Side-chain replacements in a minibinder against DEBR0S7_00122g1_1 from Dekkera bruxellensis

Target sequence: MAHIATDNLTANNLGQLSKISSPEIYSEKFIKECKELGELAQYVYFDEVPVGFVVSNVFQPQNSSVPIGLIISVLKVLPAYAHKYGLENALISYVEKMTTEKRLLHRIFLLADRKNDQWLIAYARKHGFGEDTKTPVHIDSKHQLDLNGKLLLVKHL

Starting binder sequence: MSEDDESRDLMSQVRNFMRAIEEEMEDDDNDPEVRRRLLEYYVDDLEYQIRALREELARDSSDSEESRRARELISAMRRLKAKLRRLLS

All structures and effects on binding described here came from computational prediction, not from laboratory measurement.

1. For the starting binder, replacing Glu24 with Arg and Asp45 with Glu was predicted to hinder binding severely. Glu24, in the first helix, had hydrogen-bonded to target Ser64 and rested against Val66 in the same loop. Asp45, in the second helix, had formed a hydrogen bond to target His106 and a salt bridge to Arg107. The variant could not be placed reliably on the target. Either the charge reversal at 24 or the longer acid at 45 might have been responsible, and the starting design was kept.

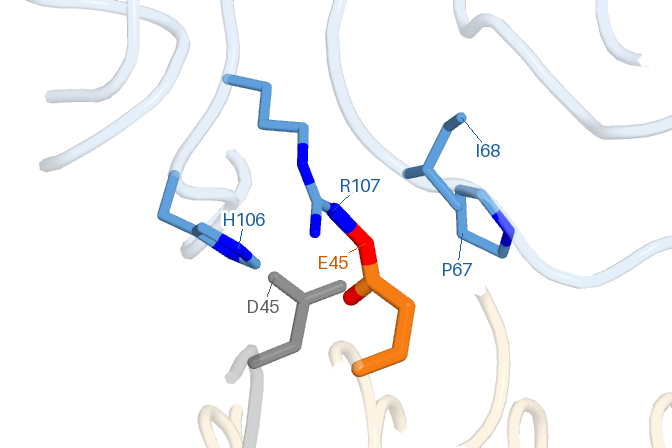
Asp45 to Glu near target His106 and Arg107, with the old side chain gray, the new one orange and target residues blue. These views use one predicted model apiece and draw its polar contacts as dashes; the text follows the consensus of the predictions, so the two can differ.

2. With Tyr41 to Phe and Asp45 to Leu in place, predicted binding was far weaker than for the starting design, which was retained. Binder Tyr41, in the second helix, had packed against target Ile68, Arg107 and Thr135 and hydrogen-bonded to Thr135. Phenylalanine lacks the hydroxyl for such a bond, and leucine at 45 cannot pair with the positive charge of target Arg107. No dependable complex emerged to distinguish these losses.

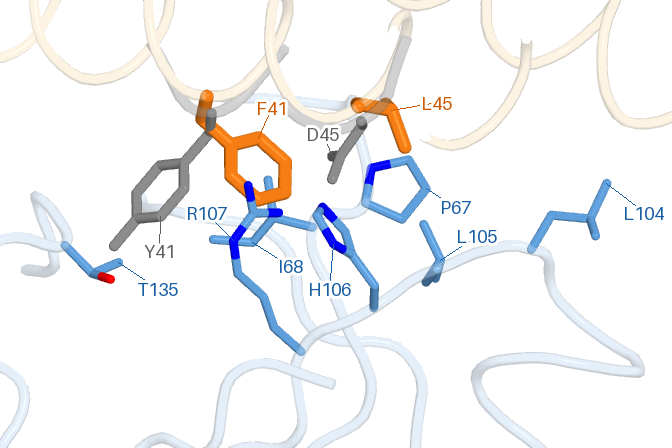
Tyr41 to Phe and Asp45 to Leu, overlaid on the earlier pose, near target Ile68, His106, Arg107 and Thr135.

3. When Gln13 to Arg, Glu24 to Lys, Asn30 to Ser and Arg37 to Leu were compared with the starting design, the predicted advantage lay with the starting design. In the binder's first helix, Arg13 preserved a hydrogen bond to the backbone of target Lys102 and reached Leu104, but Lys24 lost the hydrogen bond to target Ser64. Ser30, in the connecting loop, remained peripheral, while Leu37, in the second helix, gained packing on target Lys134 and Thr135. Binder Tyr41 and Tyr48 lost packing on target Thr135 and Leu104, respectively. The losses apparently outweighed the gains.

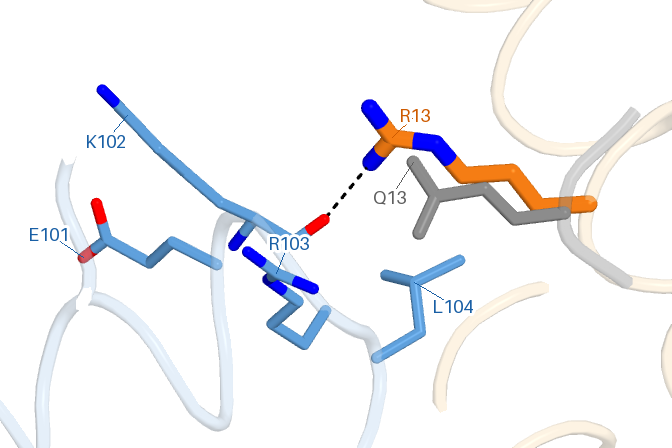
Gln13 to Arg beside target Glu101, Lys102, Arg103 and Leu104.

4. Replacing Glu24 with Lys and Tyr48 with His was expected to hinder binding, so the starting design stood. Binder Lys24 bonded to the backbone of target Asn63, giving up the contacts with Ser64 and Val66. Binder Tyr48, in the second helix, had covered target Leu104 and His106, whereas the smaller histidine reached only His106. Both lysine variants suggested that an acid suited position 24 better, although neither isolated that replacement.

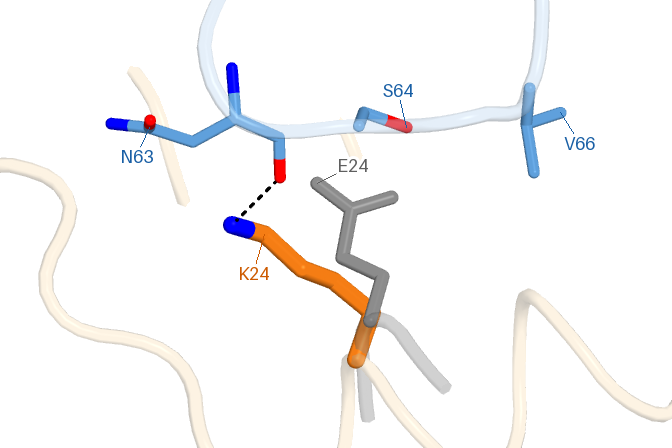
Glu24 to Lys beside target Asn63, Ser64 and Val66.

5. With Ala20 to Ser, Glu24 to Arg, Leu38 to Gln and Asp45 to Met in place, modelled binding was much weaker than for the starting design, and the variant was dropped. Its position on the target was uncertain. Binder Ala20 had grazed target Ser65 and Val66, and binder Leu38 had packed on target Pro61. Polar residues probably suited these largely nonpolar contacts less well, but the design also removed the acids at 24 and 45.

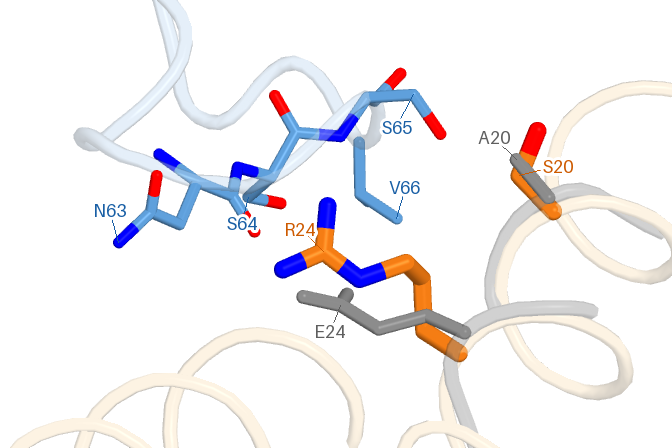
Glu24 to Arg and Ala20 to Ser, overlaid on the earlier pose, near the target loop from Asn63 to Val66.

6. Between the variant carrying Asn30 to His and Arg37 to Trp and the starting design, the prediction favored the starting design. Both original residues had made only glancing contact. Binder His30 now bonded to the backbone of target Asn63, and binder Trp37 spread across target Pro61, Ile68, Lys134, Thr135, Pro136 and Ile139. However, hydrogen bonds from binder Gln13 and Tyr41 disappeared, as did the packing of binder Ile21 on target Val66. The bulky indole may have gained its contacts by disturbing the fit elsewhere.

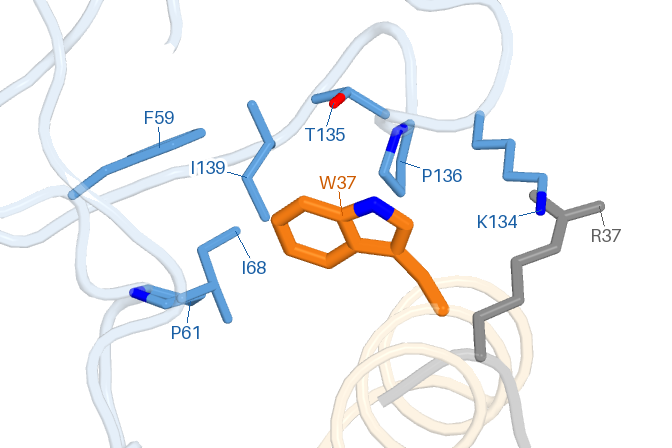
Arg37 to Trp among target Pro61, Ile68, Lys134, Thr135, Pro136 and Ile139.

7. For this binder, Glu24 to Arg together with Asp45 to Tyr was predicted to impair binding greatly, leaving the starting design in place. No credible bound arrangement was found. A neutral aromatic ring at 45 could not reproduce the salt bridge to target Arg107, and arginine at 24 could not accept a hydrogen bond from target Ser64 as glutamate could. Because Arg24 always accompanied a replacement of Asp45, its own cost remained unknown.

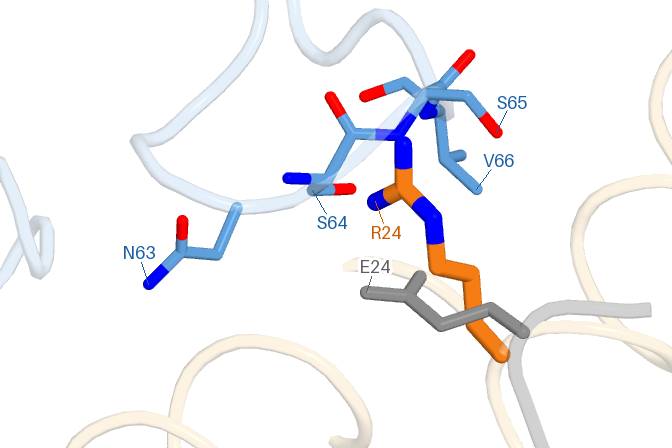
Glu24 to Arg, overlaid on the earlier pose, near target Asn63, Ser64, Ser65 and Val66.

8. With Ala20 to Leu and Ile21 to Val in place, predicted binding was stronger than for the starting design, and this variant became the best design so far. In the binder's first helix, Leu20 extended the light contact with target Ser65 and Val66 to Pro67, while the smaller Val21 still packed on target Val66. Redistributing nonpolar bulk may have fitted this loop better, but the contacts changed too little to explain the gain clearly.

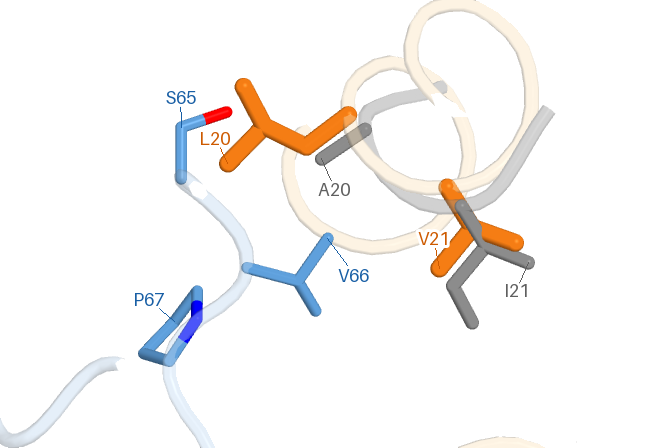
Ala20 to Leu and Ile21 to Val beside target Ser65, Val66 and Pro67.

9. Gln13 to Arg with Arg37 to Tyr, set against design 8, left a large predicted advantage with design 8. Binder Arg13 packed on target Leu104 but lost the bond to the Lys102 backbone. Binder Tyr37 lay against target Ile68, Lys134, Pro136 and Ile139 and hydrogen-bonded to Thr135. Although binder Glu40 gained a salt bridge to target Lys134, binder Asp44 lost its bridge to target Arg107, and binder Tyr48 left target Leu104. As in design 6, a large ring at 37 coincided with losses elsewhere.

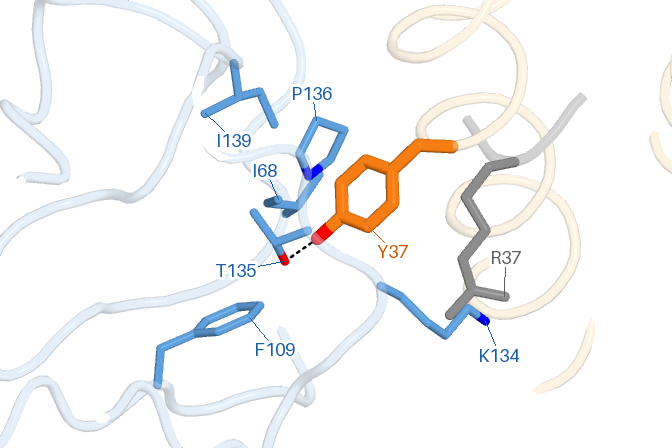
Arg37 to Tyr among target Ile68, Lys134, Thr135, Pro136 and Ile139.

10. Replacing Gln13 with Ala, Leu20 with Tyr, Glu24 with Ser and Arg37 with Pro was computed to hinder binding severely, and design 8 was kept. The complex could not be modelled with confidence. Shortening binder residues 13 and 24 probably put target Lys102 and Ser64 out of reach, tyrosine added bulk beside target Val66, and proline could have distorted the binder's second helix. No single cause could be assigned.

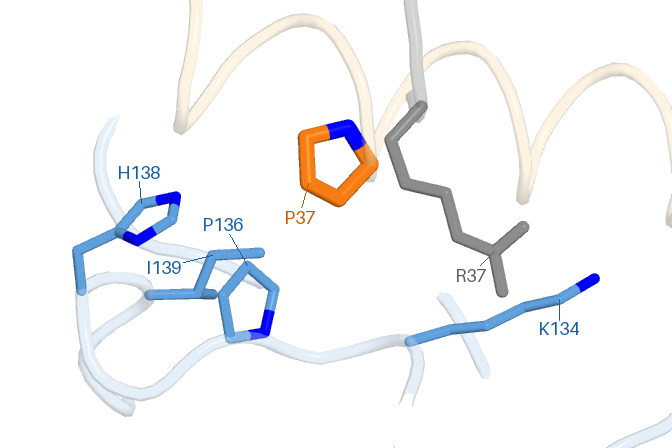
Arg37 to Pro near target Lys134, Pro136, His138 and Ile139.

11. With Arg37 to Gln and Ala52 to Val in place, binding was predicted to be stronger than for design 8, and both replacements were carried forward. Binder Gln37 only brushed target Lys134, Thr135 and Ile139, but it removed a positive charge from beside that lysine. Further along the second helix, Val52 packed on target Leu104, which alanine had scarcely reached. Binder Gln13 and Gln49 also settled against this leucine, although Gln13 lost its bond to the target backbone. Fuller burial of the leucine was a plausible source of the shared gain.

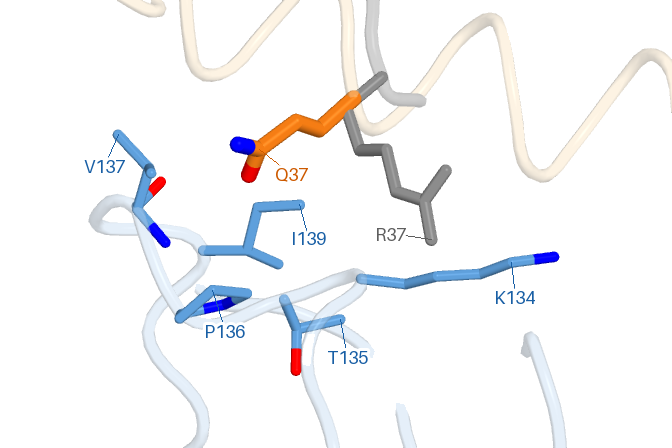
Arg37 to Gln near target Lys134, Thr135, Pro136 and Ile139.

12. In a comparison of Gln13 to Asn, Gln37 to Ile, Asp44 to Gln and Asp45 to Pro with design 11, the predicted advantage went to design 11 by a wide margin. The variant had no reliable binding position. Binder Asp44 and Asp45 had each engaged target His106 and Arg107, so the replacements removed a concentrated negative charge, while proline also threatened the helix. The shorter residue at 13 and the branched one at 37 could not be judged separately.

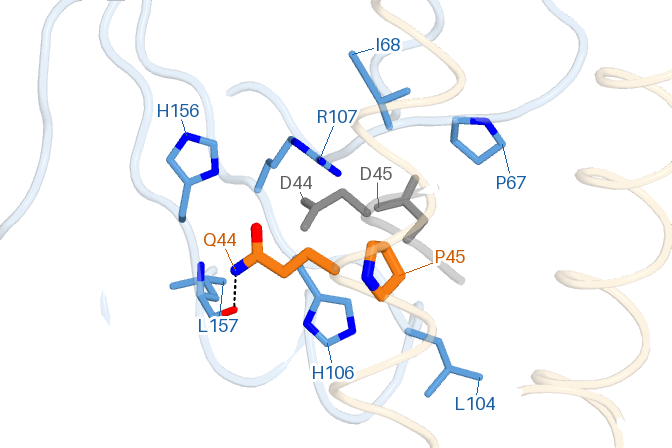
Asp45 to Pro and Asp44 to Gln near target Leu104, His106 and Arg107.

13. For this binder, Asp9 to Arg, Gln13 to Leu, Asn30 to Phe and Tyr41 to Ile were together predicted to help binding, and the variant succeeded design 11 as the best design so far. Binder Asp9 had made no steady contact, whereas the long Arg9 donated hydrogen bonds to the backbone of target Glu101 and Lys102. These residues lie near the end of a helix, where carbonyl groups are often available. Binder Leu13 packed on target Arg103 and Leu104, and binder Phe30 on target Asn63. Binder Ile41 no longer packed on target Arg107 but kept its backbone hydrogen bond to it and its packing on Ile68 and Thr135. An aromatic ring was therefore dispensable at 41 in this setting, although no replacement could be credited alone.

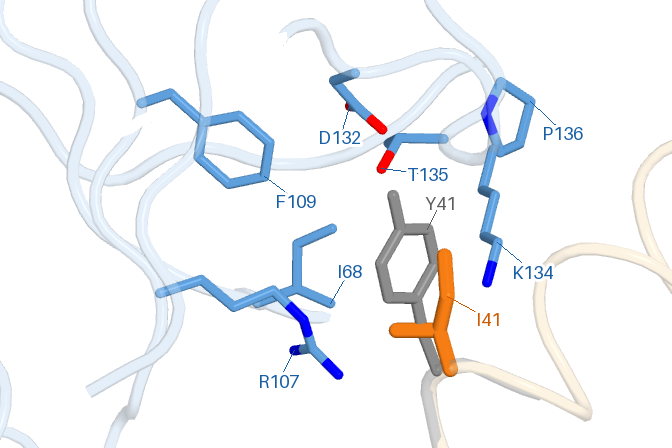
Tyr41 to Ile among target Ile68, Arg107, Thr135 and Pro136.

14. With Leu13 to Ile, Asp45 to Arg, Tyr48 to Asp and Gln49 to Thr in place, expected binding was far weaker than for design 13, which was retained. The prediction settled on no trustworthy complex. Arginine at 45 would have faced the like charge of target Arg107. Binder residues 13, 48 and 49 had all packed on target Leu104, and reshaping them, especially by exchanging a ring for a small acid, probably left it less well covered.

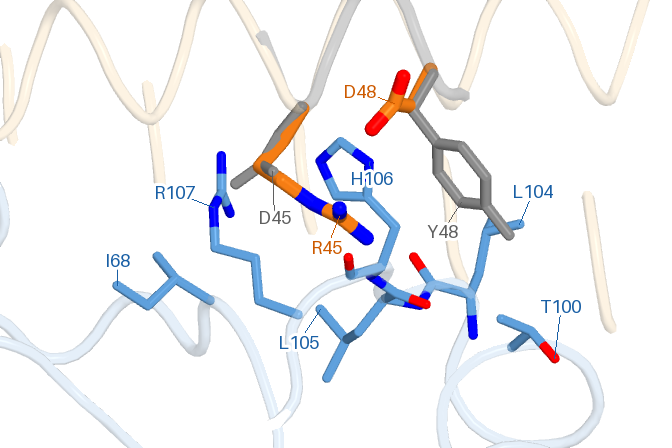
Asp45 to Arg and Tyr48 to Asp, overlaid on the earlier pose, near target Leu104, Leu105, His106 and Arg107.

15. Phe17 to Trp, Ile41 to Thr, Tyr42 to Gly and Tyr48 to Ala, weighed against design 13, left the predicted advantage heavily with design 13. The variant's placement was again unreliable. Binder Phe17 and Tyr42 had both packed on target Val66, with Tyr42 also bonding to Ser64. Tryptophan might have crowded this site, while glycine removed a side chain altogether. Threonine and alanine offered less nonpolar surface to target Ile68 and Leu104, respectively.

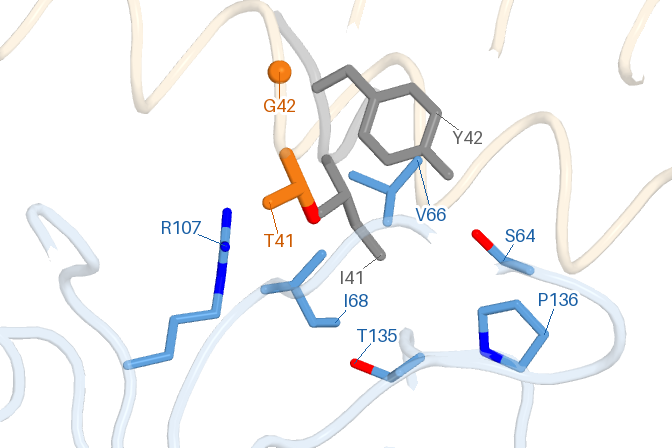
Ile41 to Thr and Tyr42 to Gly, overlaid on the earlier pose, near target Ser64, Val66, Ile68 and Thr135.

Design 13 was the best overall, with a confidently modelled interface and far better predicted binding than the start. It combined Arg9, Leu13, Leu20, Val21, Phe30, Gln37, Ile41 and Val52.

Final binder sequence: MSEDDESRRLMSLVRNFMRLVEEEMEDDDFDPEVRRQLLEIYVDDLEYQIRVLREELARDSSDSEESRRARELISAMRRLKAKLRRLLS

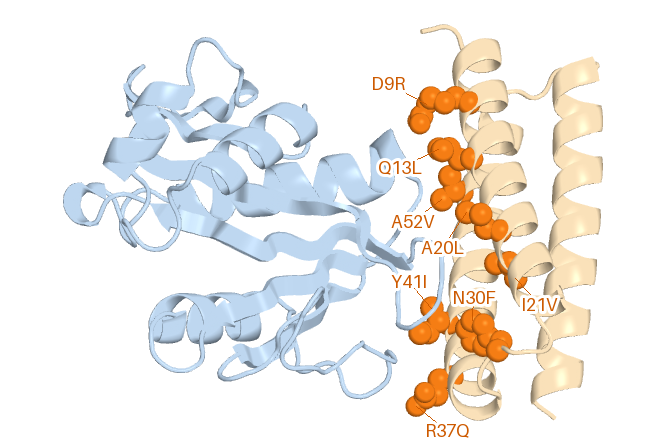
The whole final complex, with the target pale blue, the binder pale orange and side chains differing from the start shown as orange spheres.

The predictions favored a binder with acids at 44 and 45 facing target His106 and Arg107. Every design that replaced Asp45, even with glutamate, fared far worse, although each carried other replacements too. They also favored largely nonpolar cover for target Leu104, from binder Leu10, Leu13, Tyr48, Gln49 and Val52, and for target Val66, from binder Phe17, Leu20, Val21 and Tyr42. Binder Glu24 and Tyr42 supplied hydrogen bonds to target Ser64, and binder Arg9 reached the backbone at target Glu101 and Lys102. Medium-sized nonpolar residues at binder positions 34, 38 and 41 suited target Pro61, Ile68, Thr135 and Pro136, with neutral Gln37 alongside and Phe30 against target Asn63. With the same caution about combined replacements, the predictions argued against positive charge at 24 or 45, large rings at 37, smaller residues at 42 or 48, and proline or glycine in the second helix.